The target is a spore coat protein from Bacillaceae.

Target sequence: MEEKNKKCIHDVLMTIPPNYPVNTIYLNGFPVKVWAFSNMDCEKCVAYFVNEEGQVVIFDIAKIDGISFGELEDDDFDDC

Starting minibinder sequence: QSKVELWLEMTKENIEFFEKNPDELIKQLMDLGMSKEEAKEAIRDVIEEMKKWLEVYKKLLAEEQ

The two are predicted to dock like this:
Amino acid sequence: MEEKNKKCIHDVLMTIPPNYPVNTIYLNGFPVKVWAFSNMDCEKCVAYFVNEEGQVVIFDIAKIDGISFGELEDDDFDDC
Amino acid sequence: QSKVELWLEMTKENIEFFEKNPDELIKQLMDLGMSKEEAKEAIRDVIEEMKKWLEVYKKLLAEEQ
Repeated sequence: MEEKNKKCIHDVLMTIPPNYPVNTIYLNGFPVKVWAFSNMDCEKCVAYFVNEEGQVVIFDIAKIDGISFGELEDDDFDDC
Repeated sequence: QSKVELWLEMTKENIEFFEKNPDELIKQLMDLGMSKEEAKEAIRDVIEEMKKWLEVYKKLLAEEQ
């Protein structure tokens, strides 16, 4: 279960472009408010995010339990 | 304002932050278990990657016009 959760978060982060808007990062169940995904380093297993204050915050990818994108994933794309 | 323009501006701001505030980022990476040298390398790699994406966004904006 932990192995699947880690792989899923890593796969999600690999699919989004740098600076893609992100609302919340969950670390072992604790919500951490952010503004955008900045980048990740797969070899070092860290992800960089920008918070609402414009500061870069860094998380261990293996400890991320979930990601909330807020409005952009569901609202922004005109499906046709 | 298009989403690509937003992404371009955010990327530019992130590059500036990484370049101007490396000591704070190094501290955060070391708190996660990296050595100081690993942290310096990681920051350099991320800056290079963001610069590549910055060029991608610039191309996309040029194509929209």

Every structure and binding outcome here is computed from models of the target and binder together, not measured.

## Candidate 1: Leu29Arg + Ala42Gln

Against the reference (the best design so far, initially the starting sequence), Leu29Arg + Ala42Gln is predicted to make a poorer binder. The edits replace nonpolar side chains in the binder's second and third helices with longer, polar ones. Neither design can be placed reliably on the target, so contacts cannot explain the result. Both edits are dropped.

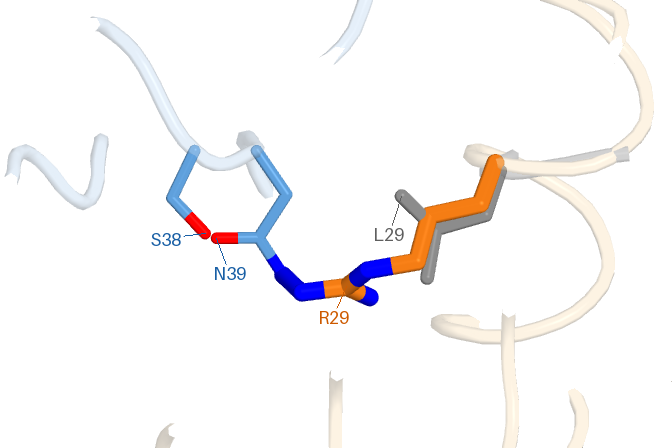
Leu29Arg near target Ser38 and Asn39, with the old binder overlaid on the new pose, the old side chain gray, the new one orange and target residues blue. Throughout, dashed lines are the polar contacts of just the one model drawn; a bond that most other predictions lack is treated as absent in the text.

## Candidate 2: Leu32Val + Asp45Ala

Modeling suggests that Leu32Val + Asp45Ala loosens binding relative to the reference. The first edit shortens a hydrophobic side chain in helix 2, and the second removes a negative charge from helix 3. The binder's placement remains uncertain, as does the cause, and neither edit is kept.

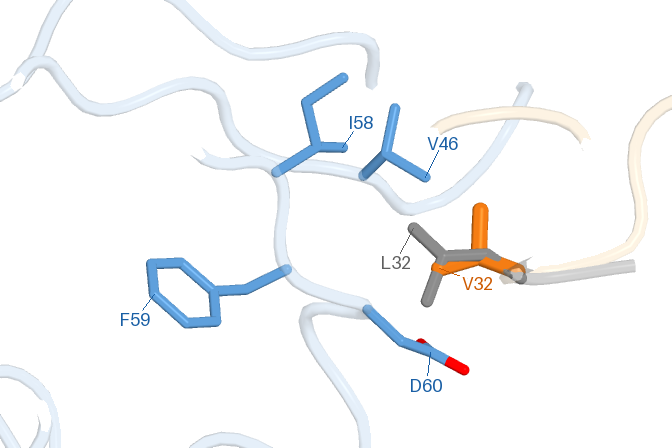
Leu32Val with target Val46, Ile58, Phe59 and Asp60.

## Candidate 3: Lys3Arg

With Lys3Arg, the binder is expected to roughly match the reference. This conservative exchange preserves a positive charge near the start of helix 1 and still yields no dependable binding arrangement. Lys3 stays.

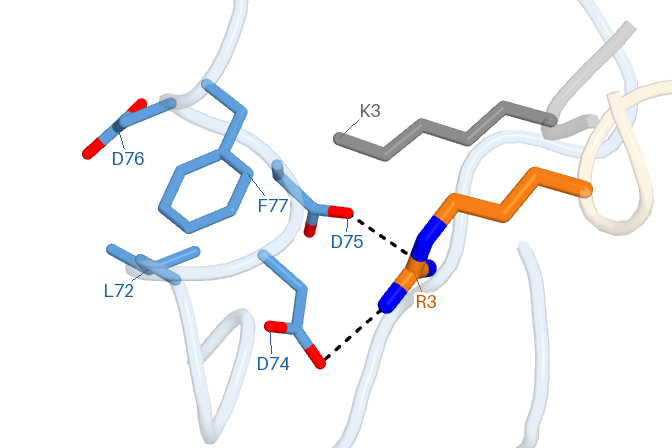
Lys3Arg with target Leu72, Asp74, Asp75, Asp76 and Phe77.

## Candidate 4: Phe17Tyr

Phe17Tyr is predicted to make a far better binder than the reference, and it is carried forward. The binder now takes a well-defined position, with Tyr17 in helix 1 resting against Gln55 and Val56 on a target strand. The only chemical addition is a hydroxyl group. An aromatic ring with a polar tip plausibly suits this partly polar, partly hydrophobic patch, although no specific hydrogen bond accounts for the gain.

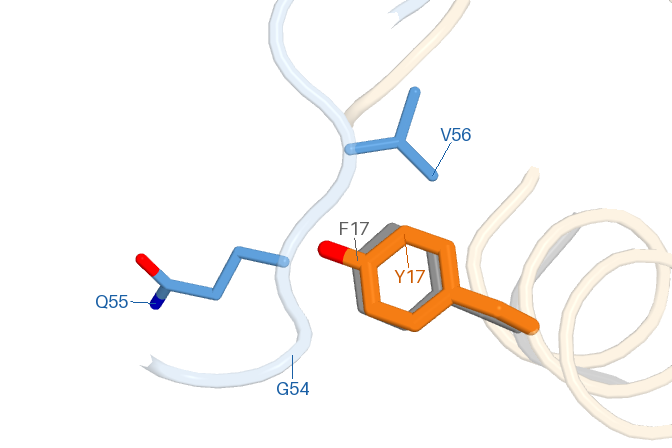
Phe17Tyr with target Gly54, Gln55 and Val56.

## Candidate 5: Met50Asn

The modeled complex suggests that Met50Asn weakens binding, so the reference stands. In helix 3, methionine grazes target Ser38 and Asn39, while the shorter asparagine grazes only Asn39. Elsewhere, binder Glu41 gains a salt bridge to target Lys44, but binder Asp45 approaches target Glu43. Repulsion between those two acids may outweigh the new bridge.

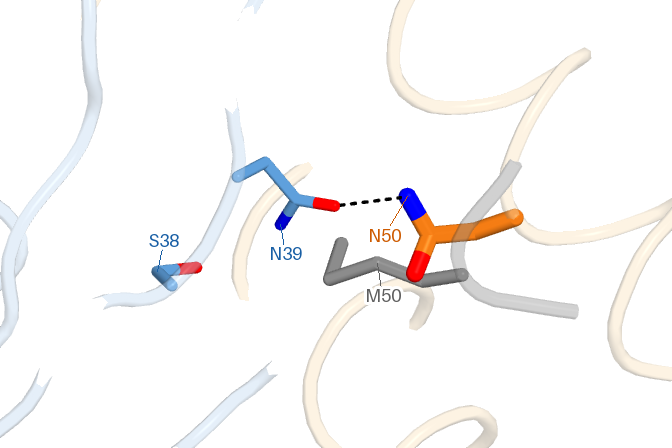
Met50Asn with target Ser38 and Asn39.

## Candidate 6: Lys3Tyr + Asn14Leu + Leu29Tyr

With Lys3Tyr + Asn14Leu + Leu29Tyr, the binder is expected to fall far behind the reference, and the edits are discarded. In the reference, binder Lys3 brushes target Phe77, Asn14 hydrogen-bonds to target Asn19, and Leu29 nestles against target Val46, Tyr48 and Ile58. The candidate has no reliable placement. Leucine's side chain cannot supply that hydrogen bond, and tyrosine may crowd the hydrophobic patch, but no single edit can be blamed.

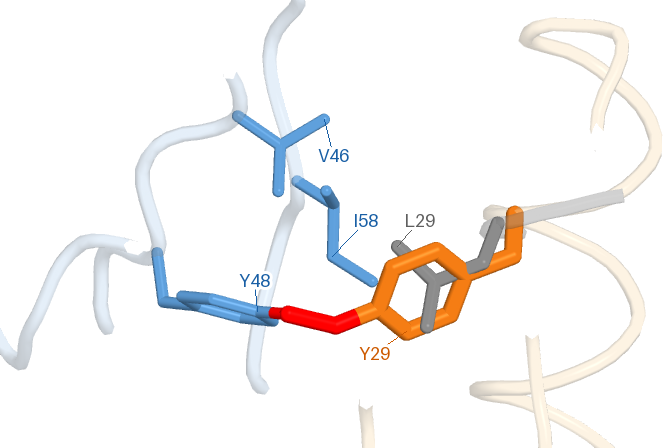
Leu29Tyr with target Val46, Tyr48 and Ile58.

## Candidate 7: Tyr17His

Against the reference, Tyr17His is predicted to give a much poorer binder. Tyrosine lies against target Gln55 and Val56, whereas with histidine the binder's whole position becomes uncertain. The smaller, more polar ring may cover this patch less well. Given phenylalanine's earlier showing, aromatic character alone seems insufficient. Tyr17 stays.

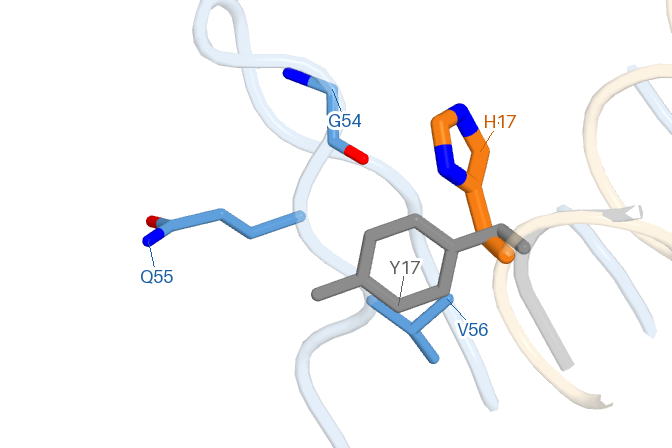
Tyr17His with target Gly54, Gln55 and Val56.

## Candidate 8: Tyr17Glu

The model suggests that Tyr17Glu loosens binding relative to the reference. Glutamate keeps the binder docked, but meets target Gly54 instead of Gln55 and Val56. A flexible, charged chain probably cannot replace the broad face of the tyrosine ring, and the edit is dropped.

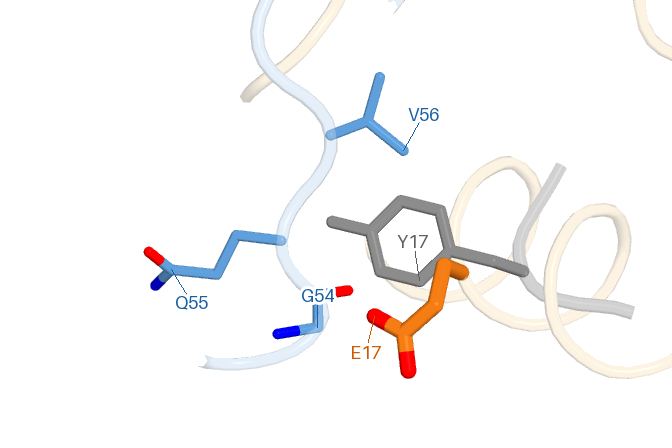
Tyr17Glu with target Gly54, Gln55 and Val56.

## Candidate 9: Trp7Met

With Trp7Met, the binder is expected to outperform the reference, and the edit is kept. In helix 1, tryptophan contacts only target Pro17, while methionine lies along Pro17, Asn19 and Tyr20. Its flexible chain may follow this target loop better than a rigid ring does. Binder Lys3, Met10 and Asn14 also gain packing against target Tyr20, Ala36 and Asn19, respectively, although binder Leu29 loses target Val46 and binder Ala42 loses target Lys44.

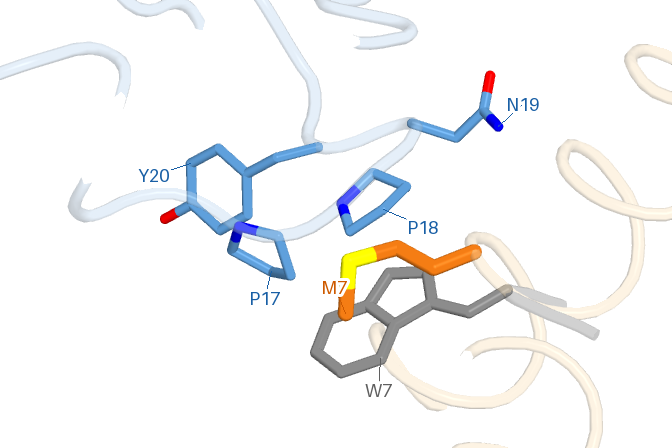
Trp7Met with target Pro17, Pro18, Asn19 and Tyr20.

## Candidate 10: Met34Phe

Met34Phe is predicted to leave binding about unchanged, so the reference stands. From the loop between helices 2 and 3, either side chain reaches target Lys44 and Val46. The surrounding changes may cancel out: binder Ala42 regains target Lys44, while binder Leu29 and Leu32 lose target Tyr48 and Phe59, respectively.

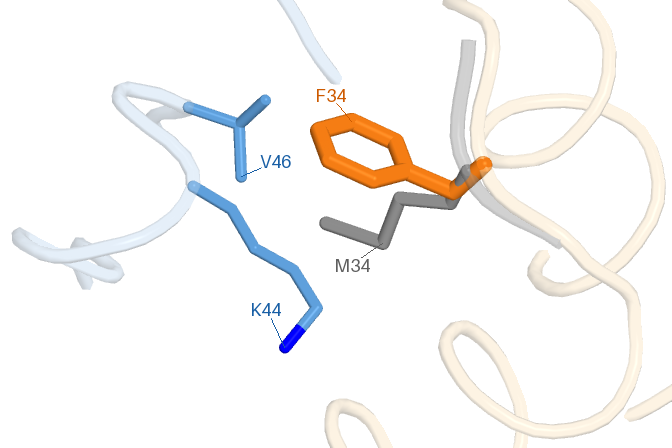
Met34Phe with target Lys44 and Val46.

## Candidate 11: Asn14Asp + Met34Phe + Leu61Val

The modeled complex suggests that Asn14Asp + Met34Phe + Leu61Val tightens binding, and all three edits enter the reference. Asp14 keeps the hydrogen bonds to target Asn19 and Ser38, though it no longer packs against Asn19. Phe34 retains methionine's partners, and position 61 has no lasting target contact before or after.

Elsewhere, binder Leu25 gains target Ile58, Leu29 trades target Tyr48 for Val46, Glu41 forms a salt bridge with target Lys44, and Lys3 eases away from target Tyr20. Aspartate may be the stronger hydrogen-bond acceptor, but although Met34Phe alone is neutral, the other two edits cannot be separated.

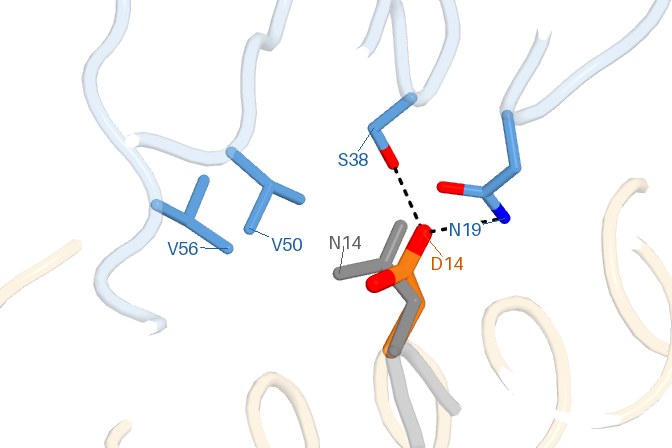
Asn14Asp with target Asn19, Ser38, Val50 and Val56.

## Candidate 12: Lys3Arg + Met50Asn

With Lys3Arg + Met50Asn, the binder is expected to surpass the reference, and both edits are kept. Binder position 3 shifts its glancing contact from target Tyr20 to Pro21. Asn50 skims target Pro18 as well as Ser38 and Asn39, and binder Glu49 now rests against target Asn39.

These modest changes do not clearly explain the gain. Alone in earlier backgrounds, Lys3Arg is neutral and Met50Asn is unfavorable, so their value apparently depends on the surrounding sequence.

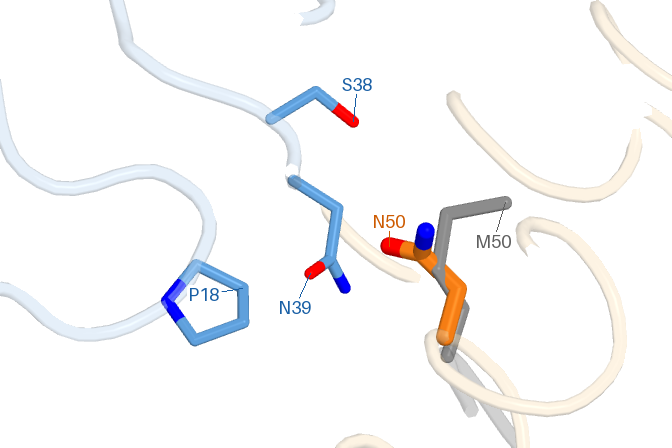
Met50Asn with target Pro18, Ser38 and Asn39.

## Candidate 13: Met10Gly + Phe34Leu

Met10Gly + Phe34Leu is predicted to make a better binder, which becomes the reference. Met10's packing against target Asn19 gives way to a hydrogen bond from the Gly10 backbone, perhaps because removing the side chain lets helix 1 approach more closely. Leu34 keeps target Lys44 but loses Val46.

Binder Asn50 now hydrogen-bonds to target Ser38 and Asn39, Glu41 adds packing against target Lys44, and Glu49 loses its packing with target Asn39. Either edit, or both, could drive the improvement.

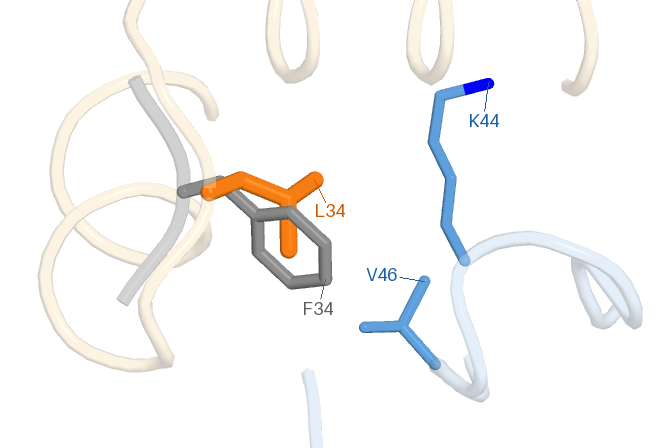
Phe34Leu with target Lys44 and Val46.

## Candidate 14: Val46Trp + Glu49Tyr

The model suggests that Val46Trp + Glu49Tyr greatly loosens binding, so the reference stands. In helix 3, binder Trp46 retains valine's contacts with target Asn39 and Tyr48 and adds packing and a hydrogen bond to Ser38. Binder Tyr49 lies against target Pro18 and Asn39, where glutamate only brushes Asn39.

However, binder Asp14 and Asn50 both lose their hydrogen bonds to target Ser38, and Leu25 loses target Ile58. The bulky rings seem to gain contacts by displacing more valuable ones.

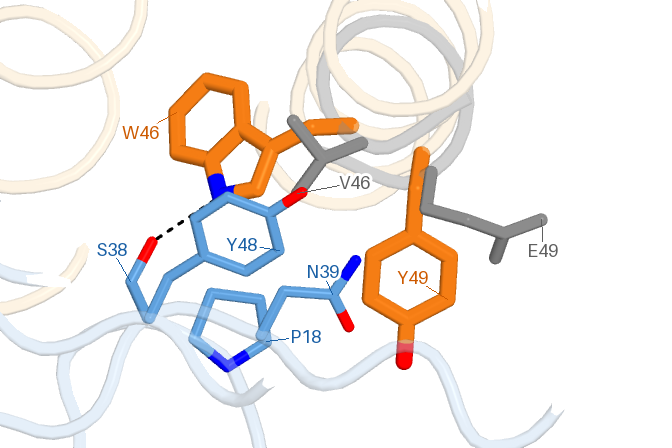
Val46Trp + Glu49Tyr with target Pro18, Ser38, Asn39 and Tyr48.

## Candidate 15: Asp14Ser

If Asp14Ser goes ahead, the reference is expected to remain by far the better binder. Aspartate hydrogen-bonds to target Asn19 and Ser38, while the shorter serine only skims them and Val50. The loss spreads: binder Met7 loses its packing and Gly10 its hydrogen bond with target Asn19, and binder Asn50 loses its bond to target Ser38. Asp14 appears to organize this polar network, and it stays.

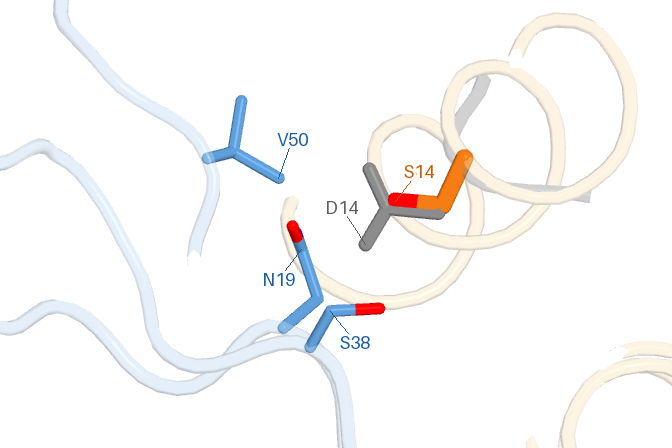
Asp14Ser with target Asn19, Ser38 and Val50.

## Candidate 16: Leu32Phe + Leu34Val

Against the reference, Leu32Phe + Leu34Val is predicted to give a poorer binder. Phe32 extends leucine's contacts with target Ile58 and Phe59 to Val46 and Asp60, but the shorter Val34 no longer holds target Lys44. Binder Glu41 and Tyr57 also lose packing against target Lys44 and Pro18, respectively. These losses may outweigh the ring's wider reach, and neither edit is kept.

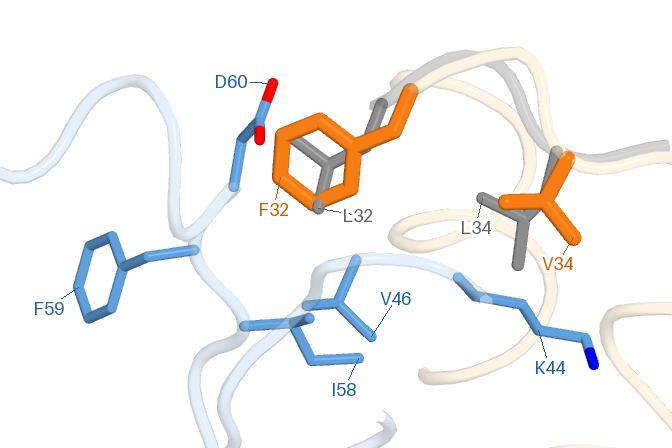
Leu32Phe + Leu34Val with target Lys44, Val46, Ile58, Phe59 and Asp60.

## Candidate 17: Tyr17Met + Trp53Phe

Modeling suggests that Tyr17Met + Trp53Phe weakens binding, leaving the reference in place. Binder Met17 keeps target Val56 but exchanges Gln55 for Val50. In helix 3, Trp53 spans target Pro17 and Pro18, whereas phenylalanine reaches only Pro18. Prolines pack well against aromatic faces, so the smaller ring may be costly, as may the loss of tyrosine.

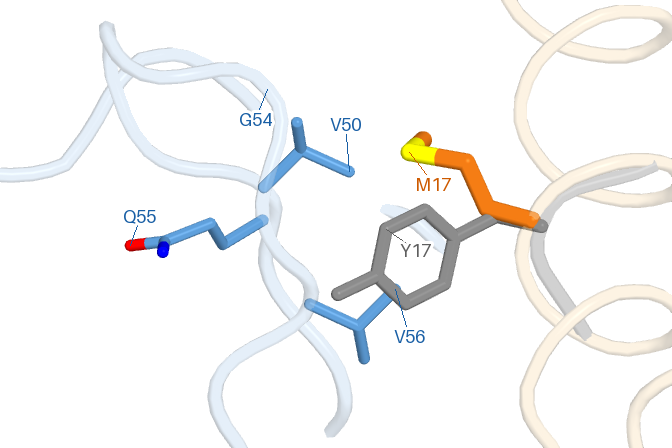
Tyr17Met with target Val50, Gly54, Gln55 and Val56.

## Candidate 18: Ala42Leu + Val56Ile

With Ala42Leu + Val56Ile, the binder is expected to trail the reference, and both edits are dropped. Binder Leu42 keeps alanine's contact with target Lys44 and adds Asp41, while binder position 56 makes no steady contact either way. The salt bridge to target Lys44 passes from binder Glu41 to Glu38, and binder Tyr57 loses its packing against target Pro18. A larger hydrophobic group may fit poorly beside these charged residues, though the edits are not tested separately.

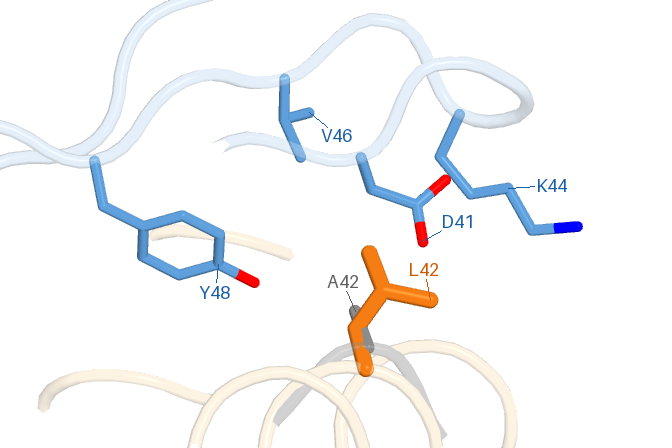
Ala42Leu with target Asp41, Lys44, Val46 and Tyr48.

## What the predictions favor

Candidate 13 is the best design overall, with a confidently modeled interface and far better predicted binding than the start. It carries Lys3Arg + Trp7Met + Met10Gly + Asn14Asp + Phe17Tyr + Met34Leu + Met50Asn + Leu61Val.

Final sequence: QSRVELMLEGTKEDIEYFEKNPDELIKQLMDLGLSKEEAKEAIRDVIEENKKWLEVYKKLVAEEQ

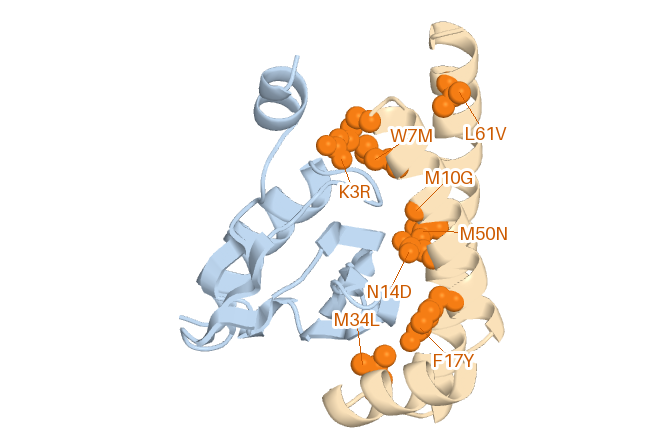
The final complex, with the target pale blue, the binder pale orange and side chains that differ from the start as orange spheres.

Against the target's strands, the predictions favor tyrosine at binder position 17, facing target Gln55 and Val56. Beside it, hydrophobic binder residues Phe18, Leu25, Leu29 and Leu32 cover target Val46, Tyr48, Val56, Ile58 and Phe59, while binder Gln28 hydrogen-bonds to the strand backbone.

Around target Asn19, Ser38 and Asn39, they favor compact hydrogen-bonding groups: above all binder Asp14, accompanied by Thr11, Asn50 and the Gly10 backbone. The target loop from Pro17 to Tyr20 suits a flexible methionine at binder position 7 and large aromatics at 53 and 57. Target Lys44 is held by binder Leu34, a small Ala42 and an acidic Glu41.

The predictions argue against replacing binder Tyr17, shortening Asp14, or adding large rings at binder positions 46 and 49 together. Combined edits also suggest caution with arginine or tyrosine at 29, valine at 34 and leucine at 42. Extra contact appears to be a poor trade when it disturbs the hydrogen bonds around target Asn19 and Ser38 or the packing against target Lys44.